Mutating a nanobody against a MoaD/ThiS family protein

The starting design was a 126-residue nanobody (VHH) modelled against a MoaD/ThiS family protein from Candidatus Methanosuratincola sp. All structures and changes in binding described here were computed, and none was observed in an experiment.

Target sequence: MKVRVTYMAVLRGVSEIPEREIEFNGSTLGDLVEFLRATEPAALKSRMFDESSRMRADIVVFINDADSMLTGGMAAPLKDGDEVVFLPSVHGG

Starting nanobody: QVQLVESGGGLVQAGGSLRLSCAVSGRTSSVRSVGWFRQAPGKEREFVAGINWNRGSTYVADSAKGRFTISRDNAKNSVYLQMDSLKPEDTALYYCAALSSDFRRLMRYPEAYEYWGQGTQVTVSS

The predicted pose of the binder on its target:
């Protein structure tokens, strides 16, 4: 499936292309995140993931205009053409 | 690059009104939303109001709802914050900022905004 990925804040600064389409095998946010963990440059991965390869807790993820924690977290479903935004924020709550 | 310049701040009595302006220039086609934030001394920067650049849809924080109105004039590349029924607790440095997304829920996150103005001071006396 194809989705549009956008990296914001400090993730934008360490990514070469902060907005792009990504094609991957899968159907959930977790599948996309695993693909990104395998394919993204080291500078971006070190800011997105901790030493246990889990996404850092300060990153808020939006699927379109919805917080992914409200739609299933890593199990949240994705559709072709979705926009997925990764936003580091210290105001998570 | 996008530049934002705030104006219209000043000293006003409690219960009074003030209109802030945000002039947006540069690569304005990349601007999808504009937000107003404020920061009082010793406090975190707080979302006040946001507007979608093209559609004109608005979102106002609960603390400002019913008192503040955000609007735009696309011919002048400007966004306005009309502040009515001002209170001493509205005293703060007010910033406008540009966001490259039209997601309403992103508008409240200062970290999502790439470009910021320098701010304009609003002081409300009792």
């Amino acid at each position: 499936m194809k989705v549009r990925v956008t990296y914001m804040a400090v993730l934008r600064g360490v990514s070469e292309i902060p907005e792009r389409e990504i094609e991957f095998n899968g159907s959930t946010l977790g599948d996309l995140v695993e693909f990104l963990r395998a394919t993204e440059p080291a500078a971006l991965k070190s800011r997105m993931f901790d030493e246990s390869s889990r996404m850092r807790a300060d990153i808020v993820v939006f699927i379109n205009d919805a917080d992914s924690m409200l739609t299933g977290g890593m199990a949240a479903p994705l559709k072709d053409g979705d926009e997925v935004v990764f936003l580091p924020s210290v105001h998570g709550g | 690059q996008v530049q934002l310049v705030e104006s219209g701040g000043g000293l006003v009595q409690a219960g009074g009104s003030l209109r802030l302006s945000c002039a947006v220039s540069g690569r304005t086609s990349s601007v999808r939303s504009v937000g107003w934030f404020r920061q009082a001394p010793g406090k975190e920067r707080e979302f006040v109001a946001g507007i979608n650049w093209n559609r004109g849809s608005t979102y106002v924080a609960d603390s400002a709802k019913g008192r503040f109105t955000i609007s735009r004039d696309n011919a002048k590349n400007s966004v306005y914050l009309q502040m009515d029924s001002l209170k001493p607790e509205d005293t703060a440095l007010y910033y406008c900022a540009a966001l490259s997304s039209d997601f309403r829920r992103l508008m409240r996150y200062p970290e999502a905004y790439e470009y910021w103005g320098q701010g304009t001071q609003v002081t409300v006396s009792s």

The nanobody sat on the target through its CDR3 loop. Binder F103, L106, Y109 and A112 covered a largely nonpolar patch formed by target M8 and the strand residues F62, V85 and L87. Around it, binder R104 and R105 hydrogen-bonded to target D65, binder E111 reached the loop carrying target S89 and V90, and binder E114 paired with the target's helical R12.

Numbering is sequential along each chain and follows no antibody scheme. Positions 100 to 114 are in the binder's CDR3, and all lower numbers refer to the target. Each variant was made from, and compared with, the best design so far, called the baseline.

1. Y109->D and E114->D changed a tyrosine that packed on target F62, L87 and S89 and a glutamate that formed a salt bridge with R12. The pair was predicted to weaken binding greatly, and the starting design remained the baseline. No reliable pose emerged. A short, charged aspartate is probably a poor substitute for a ring lying on nonpolar residues, though the shortened acid at 114 may also have contributed.

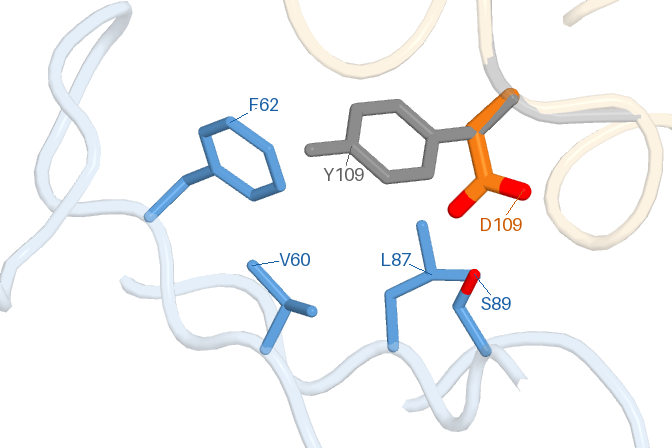
Y109->D laid onto the earlier pose near target F62, L87 and S89, with the old side chain gray, the new one orange and target residues blue. Throughout, dashed lines are the polar contacts of just the one model drawn; the text follows the consensus of the predictions, so the two can differ.

2. R104->F replaced an arginine whose backbone hydrogen-bonded to target D65, and Y109->R replaced the ring on F62, L87 and S89. Predicted binding was far weaker than the baseline's, and both were dropped. The model could not place this variant with confidence. Putting a charge against F62 and L87 was a plausible cause, but its effect could not be separated from that of F104.

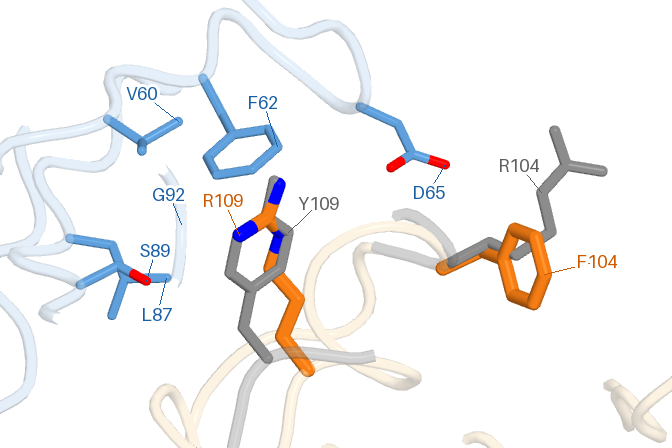
Y109->R and R104->F with target F62, D65, L87 and S89.

3. R105->Y and L106->I altered neighbors: the arginine packed on target F62 and D65 and hydrogen-bonded to D65, while the leucine lay on M8, F62 and V85. The modelled interaction lost strength, so the baseline stood. I106 kept the leucine's partners. Y105 kept its backbone bond to D65 but lost the F62 contact and the bond to D65's backbone, which may account for the decline.

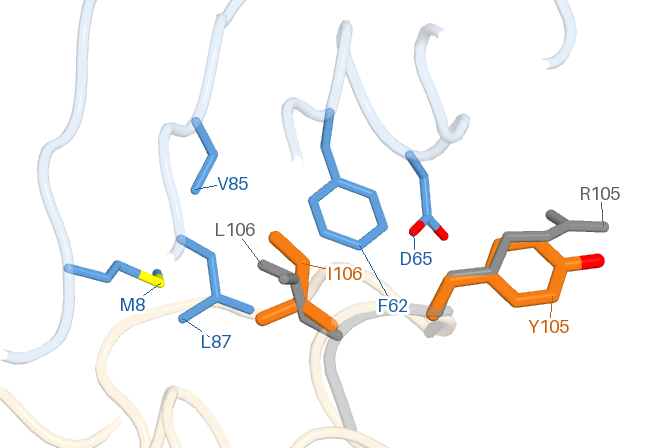
L106->I and R105->Y with target M8, F62, D65 and V85.

4. F103->I replaced a ring spanning target F62, N64, D65, E83 and V85, and A112->M enlarged a small residue resting on L87. The variant behaved in the model as a badly compromised binder and was discarded. Its pose was uncertain. Isoleucine may have covered too little of the ring's footprint, or methionine may have crowded L87.

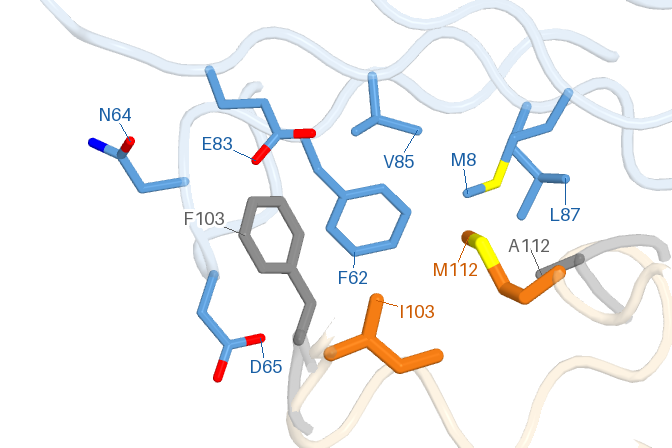
F103->I and A112->M laid onto the earlier pose, with target F62, V85 and L87.

5. R105->S shortened the arginine beside target F62 and D65, and E114->Q neutralized the salt-bridge partner of R12. The predicted hold on the target tightened, and this variant became the baseline. S105 kept the packing and its backbone bond, and also hydrogen-bonded to D65 itself. Q114 packed on R12 and hydrogen-bonded to it. A compact hydroxyl may suit the spot beside D65, and the salt bridge appeared dispensable, but neither mutation could be credited alone.

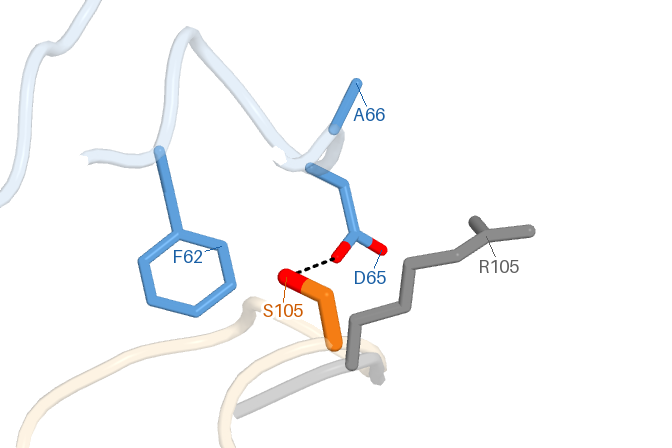
R105->S with target F62, D65 and A66.

6. S101->W enlarged a serine that only grazed target M8, and F103->H put a smaller, polar ring at the F62 and V85 site. With both installed, the binder was expected to be far inferior, and neither was kept. No dependable pose was found. Histidine may have been too polar for that surface, or tryptophan too bulky beside M8.

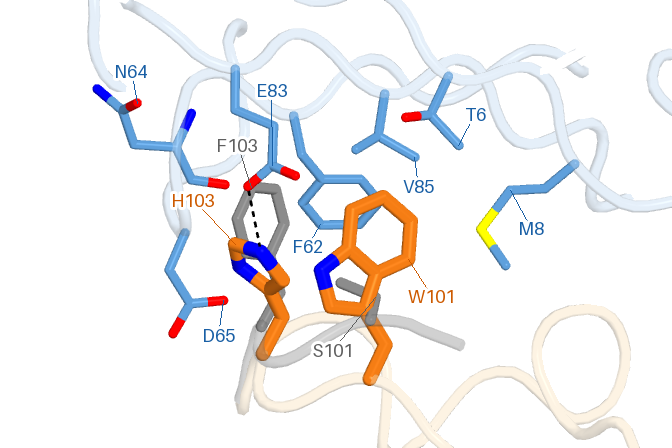
F103->H and S101->W with target M8, F62 and V85.

7. R104->G removed the side chain from a residue bonded to target D65 through its backbone, and E111->K reversed the charge of one that hydrogen-bonded to S89 and the V90 backbone. Together they sharply weakened predicted binding and were set aside. G104 kept its bond, whereas K111 merely brushed A9, L87, P88 and V90. Lysine's amine cannot accept hydrogen bonds as a carboxylate does, a likely cause, and glycine may also have made CDR3 more flexible.

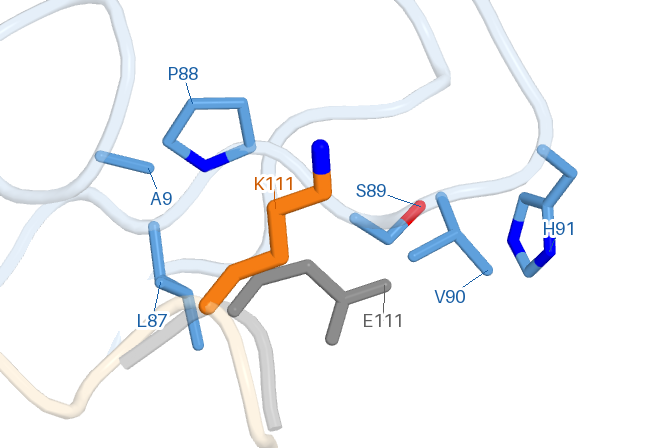
E111->K with target A9, L87, P88, S89 and V90.

8. F103->I again replaced the ring on target F62 and V85, this time with S105->K at the serine bonded to D65. Computed binding fell far below the baseline's, and both were dropped. The complex had no trustworthy pose. Lysine could in principle pair with D65, but it offered no rescue. Both I103 variants had now fared badly, casting suspicion on the loss of the ring.

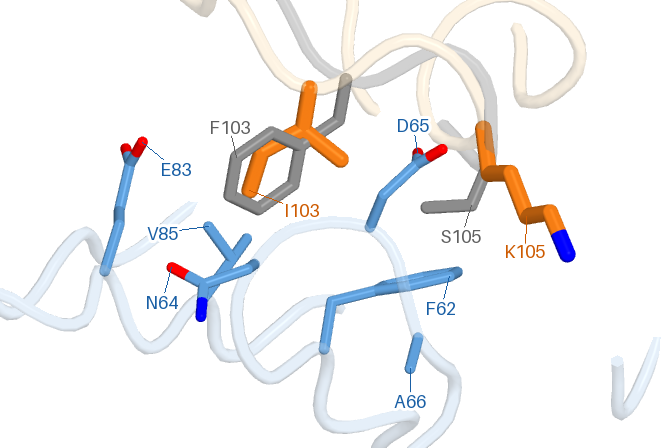
F103->I and S105->K with target F62, D65 and V85.

9. R104->H changed the residue backbone-bonded to target D65, and L106->F enlarged the leucine on M8, F62 and V85. The predicted interaction lost much of its strength, leaving the baseline in place. The binding pose was unresolved. A rigid ring may not have fitted the space that leucine filled, although H104 could also have been responsible.

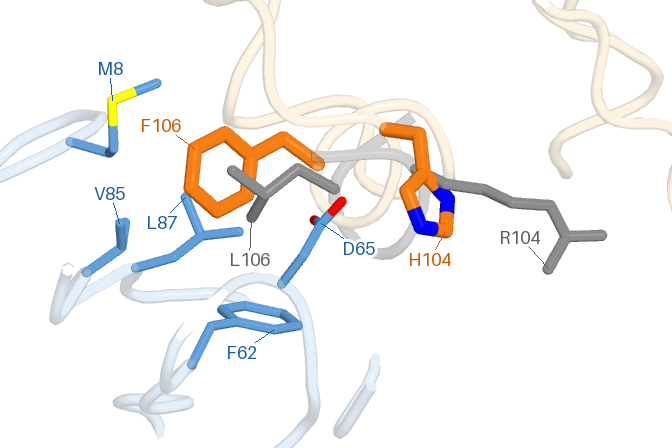
L106->F and R104->H with target M8, F62, D65 and V85.

10. S101->P replaced the serine that skimmed target M8, and E111->D shortened the acid bonded to S89 and V90. This variant was modelled as a much poorer binder and was not kept. P101 packed on M8, and S105 gained a bond to the D65 backbone. D111 still reached the V90 backbone, but both it and Y109 lost S89. Glutamate's extra length probably mattered, and proline may also have strained the loop.

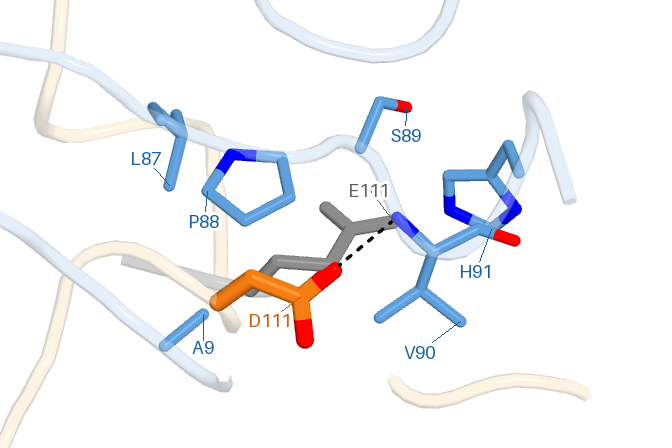
E111->D with target P88, S89 and V90.

11. Y109->F removed the hydroxyl from the ring on target F62, L87 and S89, and E111->Q neutralized the acid bonded to S89 and V90. The computed hold loosened, and both were dropped. F109 retained only L87. Q111 packed on A9, L87 and V90 and bonded to the P88 backbone instead. Neither still engaged S89, suggesting that the hydroxyl, the carboxylate or both helped seat this end of CDR3.

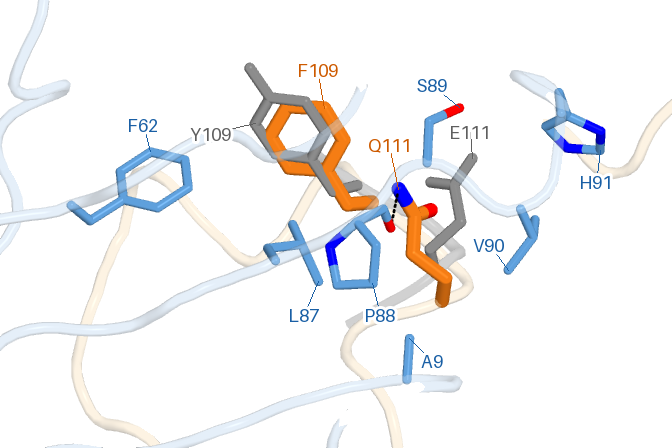
E111->Q and Y109->F with target A9, F62, L87, P88, S89 and V90.

12. R104->N changed the residue backbone-bonded to target D65, and Y109->G removed the side chain covering F62, L87 and S89. With these in place, the binder was predicted to be far inferior, and the baseline stayed. The model settled on no convincing pose. Glycine presumably left the nonpolar patch uncovered, while the part played by N104 was unknown.

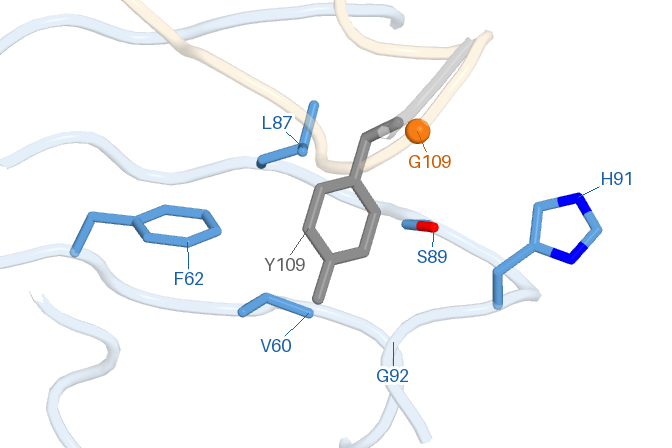
Y109->G laid onto the earlier pose, with target F62, L87 and S89.

13. S101->Q lengthened the serine at the edge of target M8, and F103->L replaced the ring on F62, N64, D65, E83 and V85. The pair weakened predicted binding and was discarded. Q101 packed on M8 and hydrogen-bonded to E19, A112 gained M8, and S105 bonded to the D65 backbone. L103, however, kept only N64 and D65. The added contacts apparently did not make up for losing F62, E83 and V85.

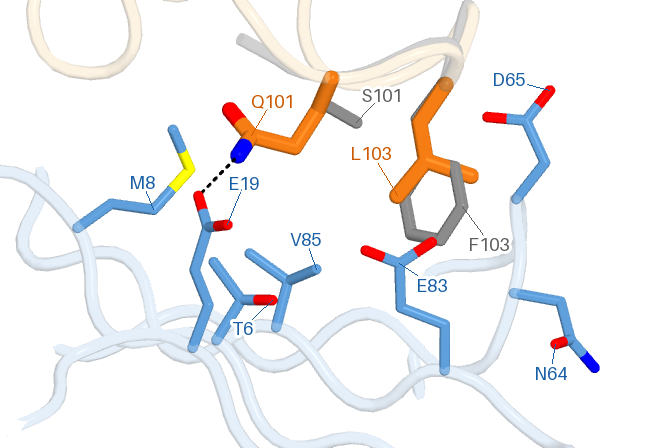
F103->L and S101->Q with target M8, E19, N64, D65 and V85.

14. R104->T changed the residue backbone-bonded to target D65, and P110->V replaced a proline that packed on H91. Predicted binding was stronger than the baseline's, and both were carried forward alongside S105 and Q114. T104 kept the backbone bond, while V110 made no lasting target contact. The contacts did not explain the gain. Both new residues are beta-branched and might have favored the bound shape of CDR3.

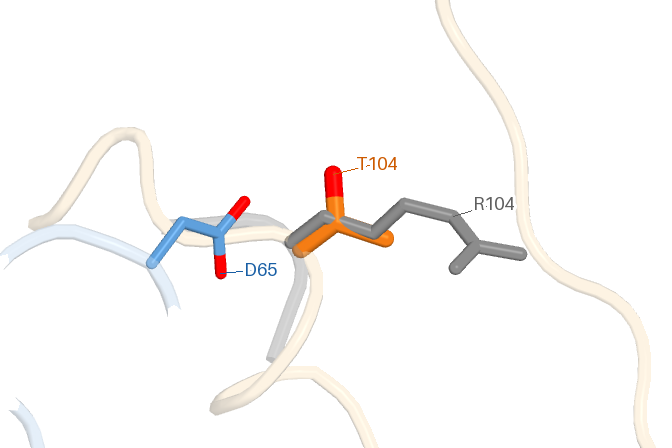
R104->T with target D65.

15. S100->T altered a serine lying at the fringe of target R12 and E19, and F103->L again replaced the ring on F62 and its neighbors. The modelled interaction lost strength against the new baseline, and neither was kept. T100 only brushed R12. L103 reached N64, D65 and V85 but not F62 or E83, and this smaller footprint was the likelier cause.

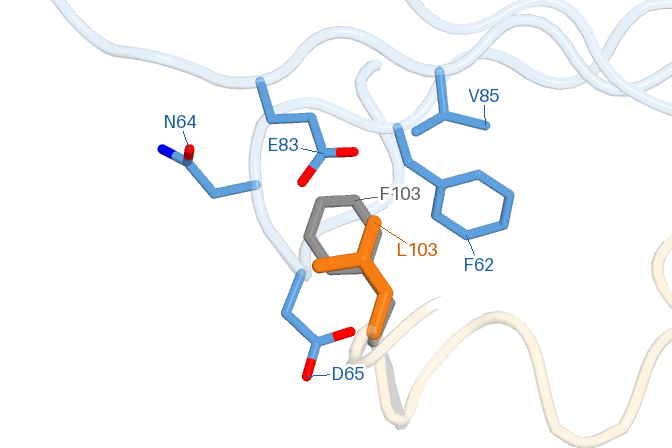
F103->L with target F62, N64, D65, E83 and V85.

16. F103->L, at the same ring site, was paired with A112->S, which added a hydroxyl to the alanine on target L87. The variant behaved as a severely compromised binder in the prediction and was dropped. S112 still packed on L87, but L103 touched only D65. A polar group against L87 may have compounded the loss of the ring.

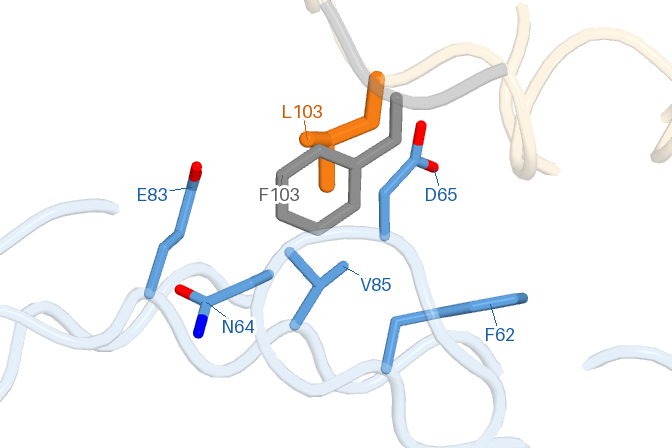
F103->L with target F62, N64, D65, E83 and V85.

17. L106->I moved the branch point of the side chain on target M8, F62 and V85, and Q114->D put an acid where glutamine packed on R12. The predicted hold loosened, so the baseline stood. I106 traded V85 for L87, Y109 gained V60, and D114 formed a salt bridge with R12. That charge pair was not enough. Since both I106 variants fared worse, leucine's shape may fit better.

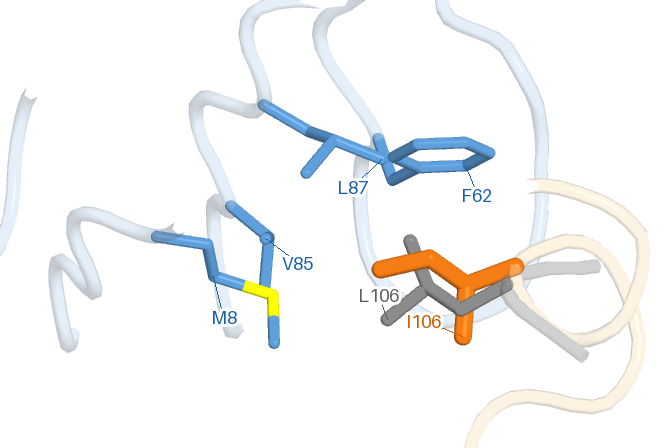
L106->I with target M8, F62, V85 and L87.

18. D102->N neutralized an aspartate that grazed target D65, and F103->L replaced the ring on F62, N64, D65, E83 and V85. With both installed, the binder was expected to be inferior, and neither was kept. N102 had no persistent contact, and L103 held only N64 and D65. As in every L103 variant, position 103 no longer packed on F62 or E83, which probably outweighed any benefit of removing an acid near D65.

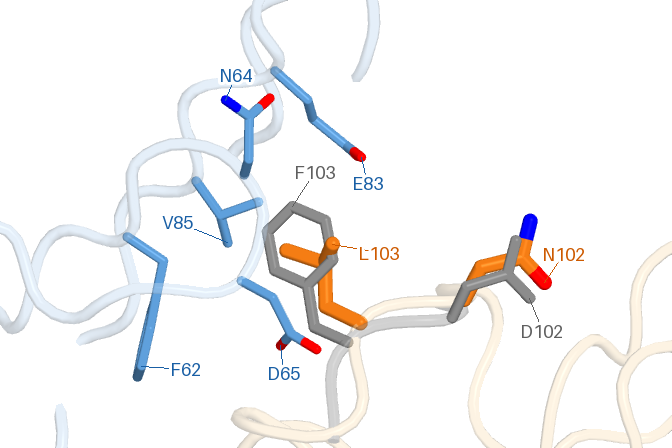
F103->L and D102->N with target F62, N64, D65, E83 and V85.

The best design was variant 14, carrying R104->T, R105->S, P110->V and E114->Q. It was predicted to bind far better than the start, with a confidently modelled interface.

Final nanobody: QVQLVESGGGLVQAGGSLRLSCAVSGRTSSVRSVGWFRQAPGKEREFVAGINWNRGSTYVADSAKGRFTISRDNAKNSVYLQMDSLKPEDTALYYCAALSSDFTSLMRYVEAYQYWGQGTQVTVSS

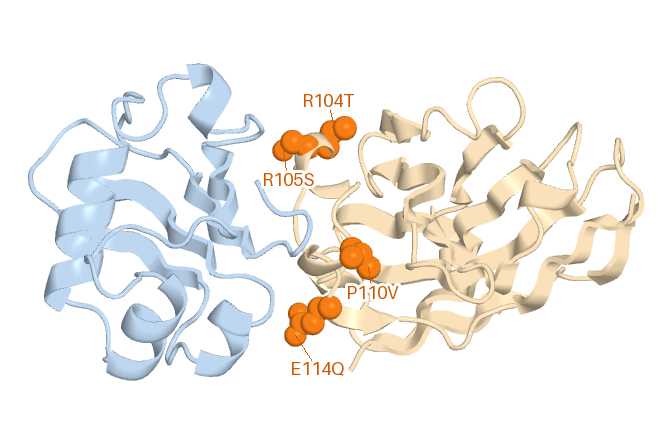
The whole final complex, with the target pale blue, the binder pale orange and the side chains that differ from the start as orange spheres.

Because mutations came in pairs, preferences at single positions remained inferences. The predictions favored close coverage of the target's M8, F62, V85 and L87 patch, with phenylalanine at binder 103, leucine at 106, tyrosine at 109 and a small alanine at 112. Around it they favored backbone hydrogen bonds to target D65 from a compact threonine at 104 and serine at 105, and a full-length glutamate at 111 to reach S89 and V90. A neutral glutamine at 114 sufficed beside R12, and 110 needed no target contact. The changes to avoid, on these predictions, were replacing either aromatic residue, reshaping L106, enlarging A112 or making it polar, and shortening, neutralizing or reversing E111. Extra contacts at the rim did not compensate when the central packing or the link to S89 was lost.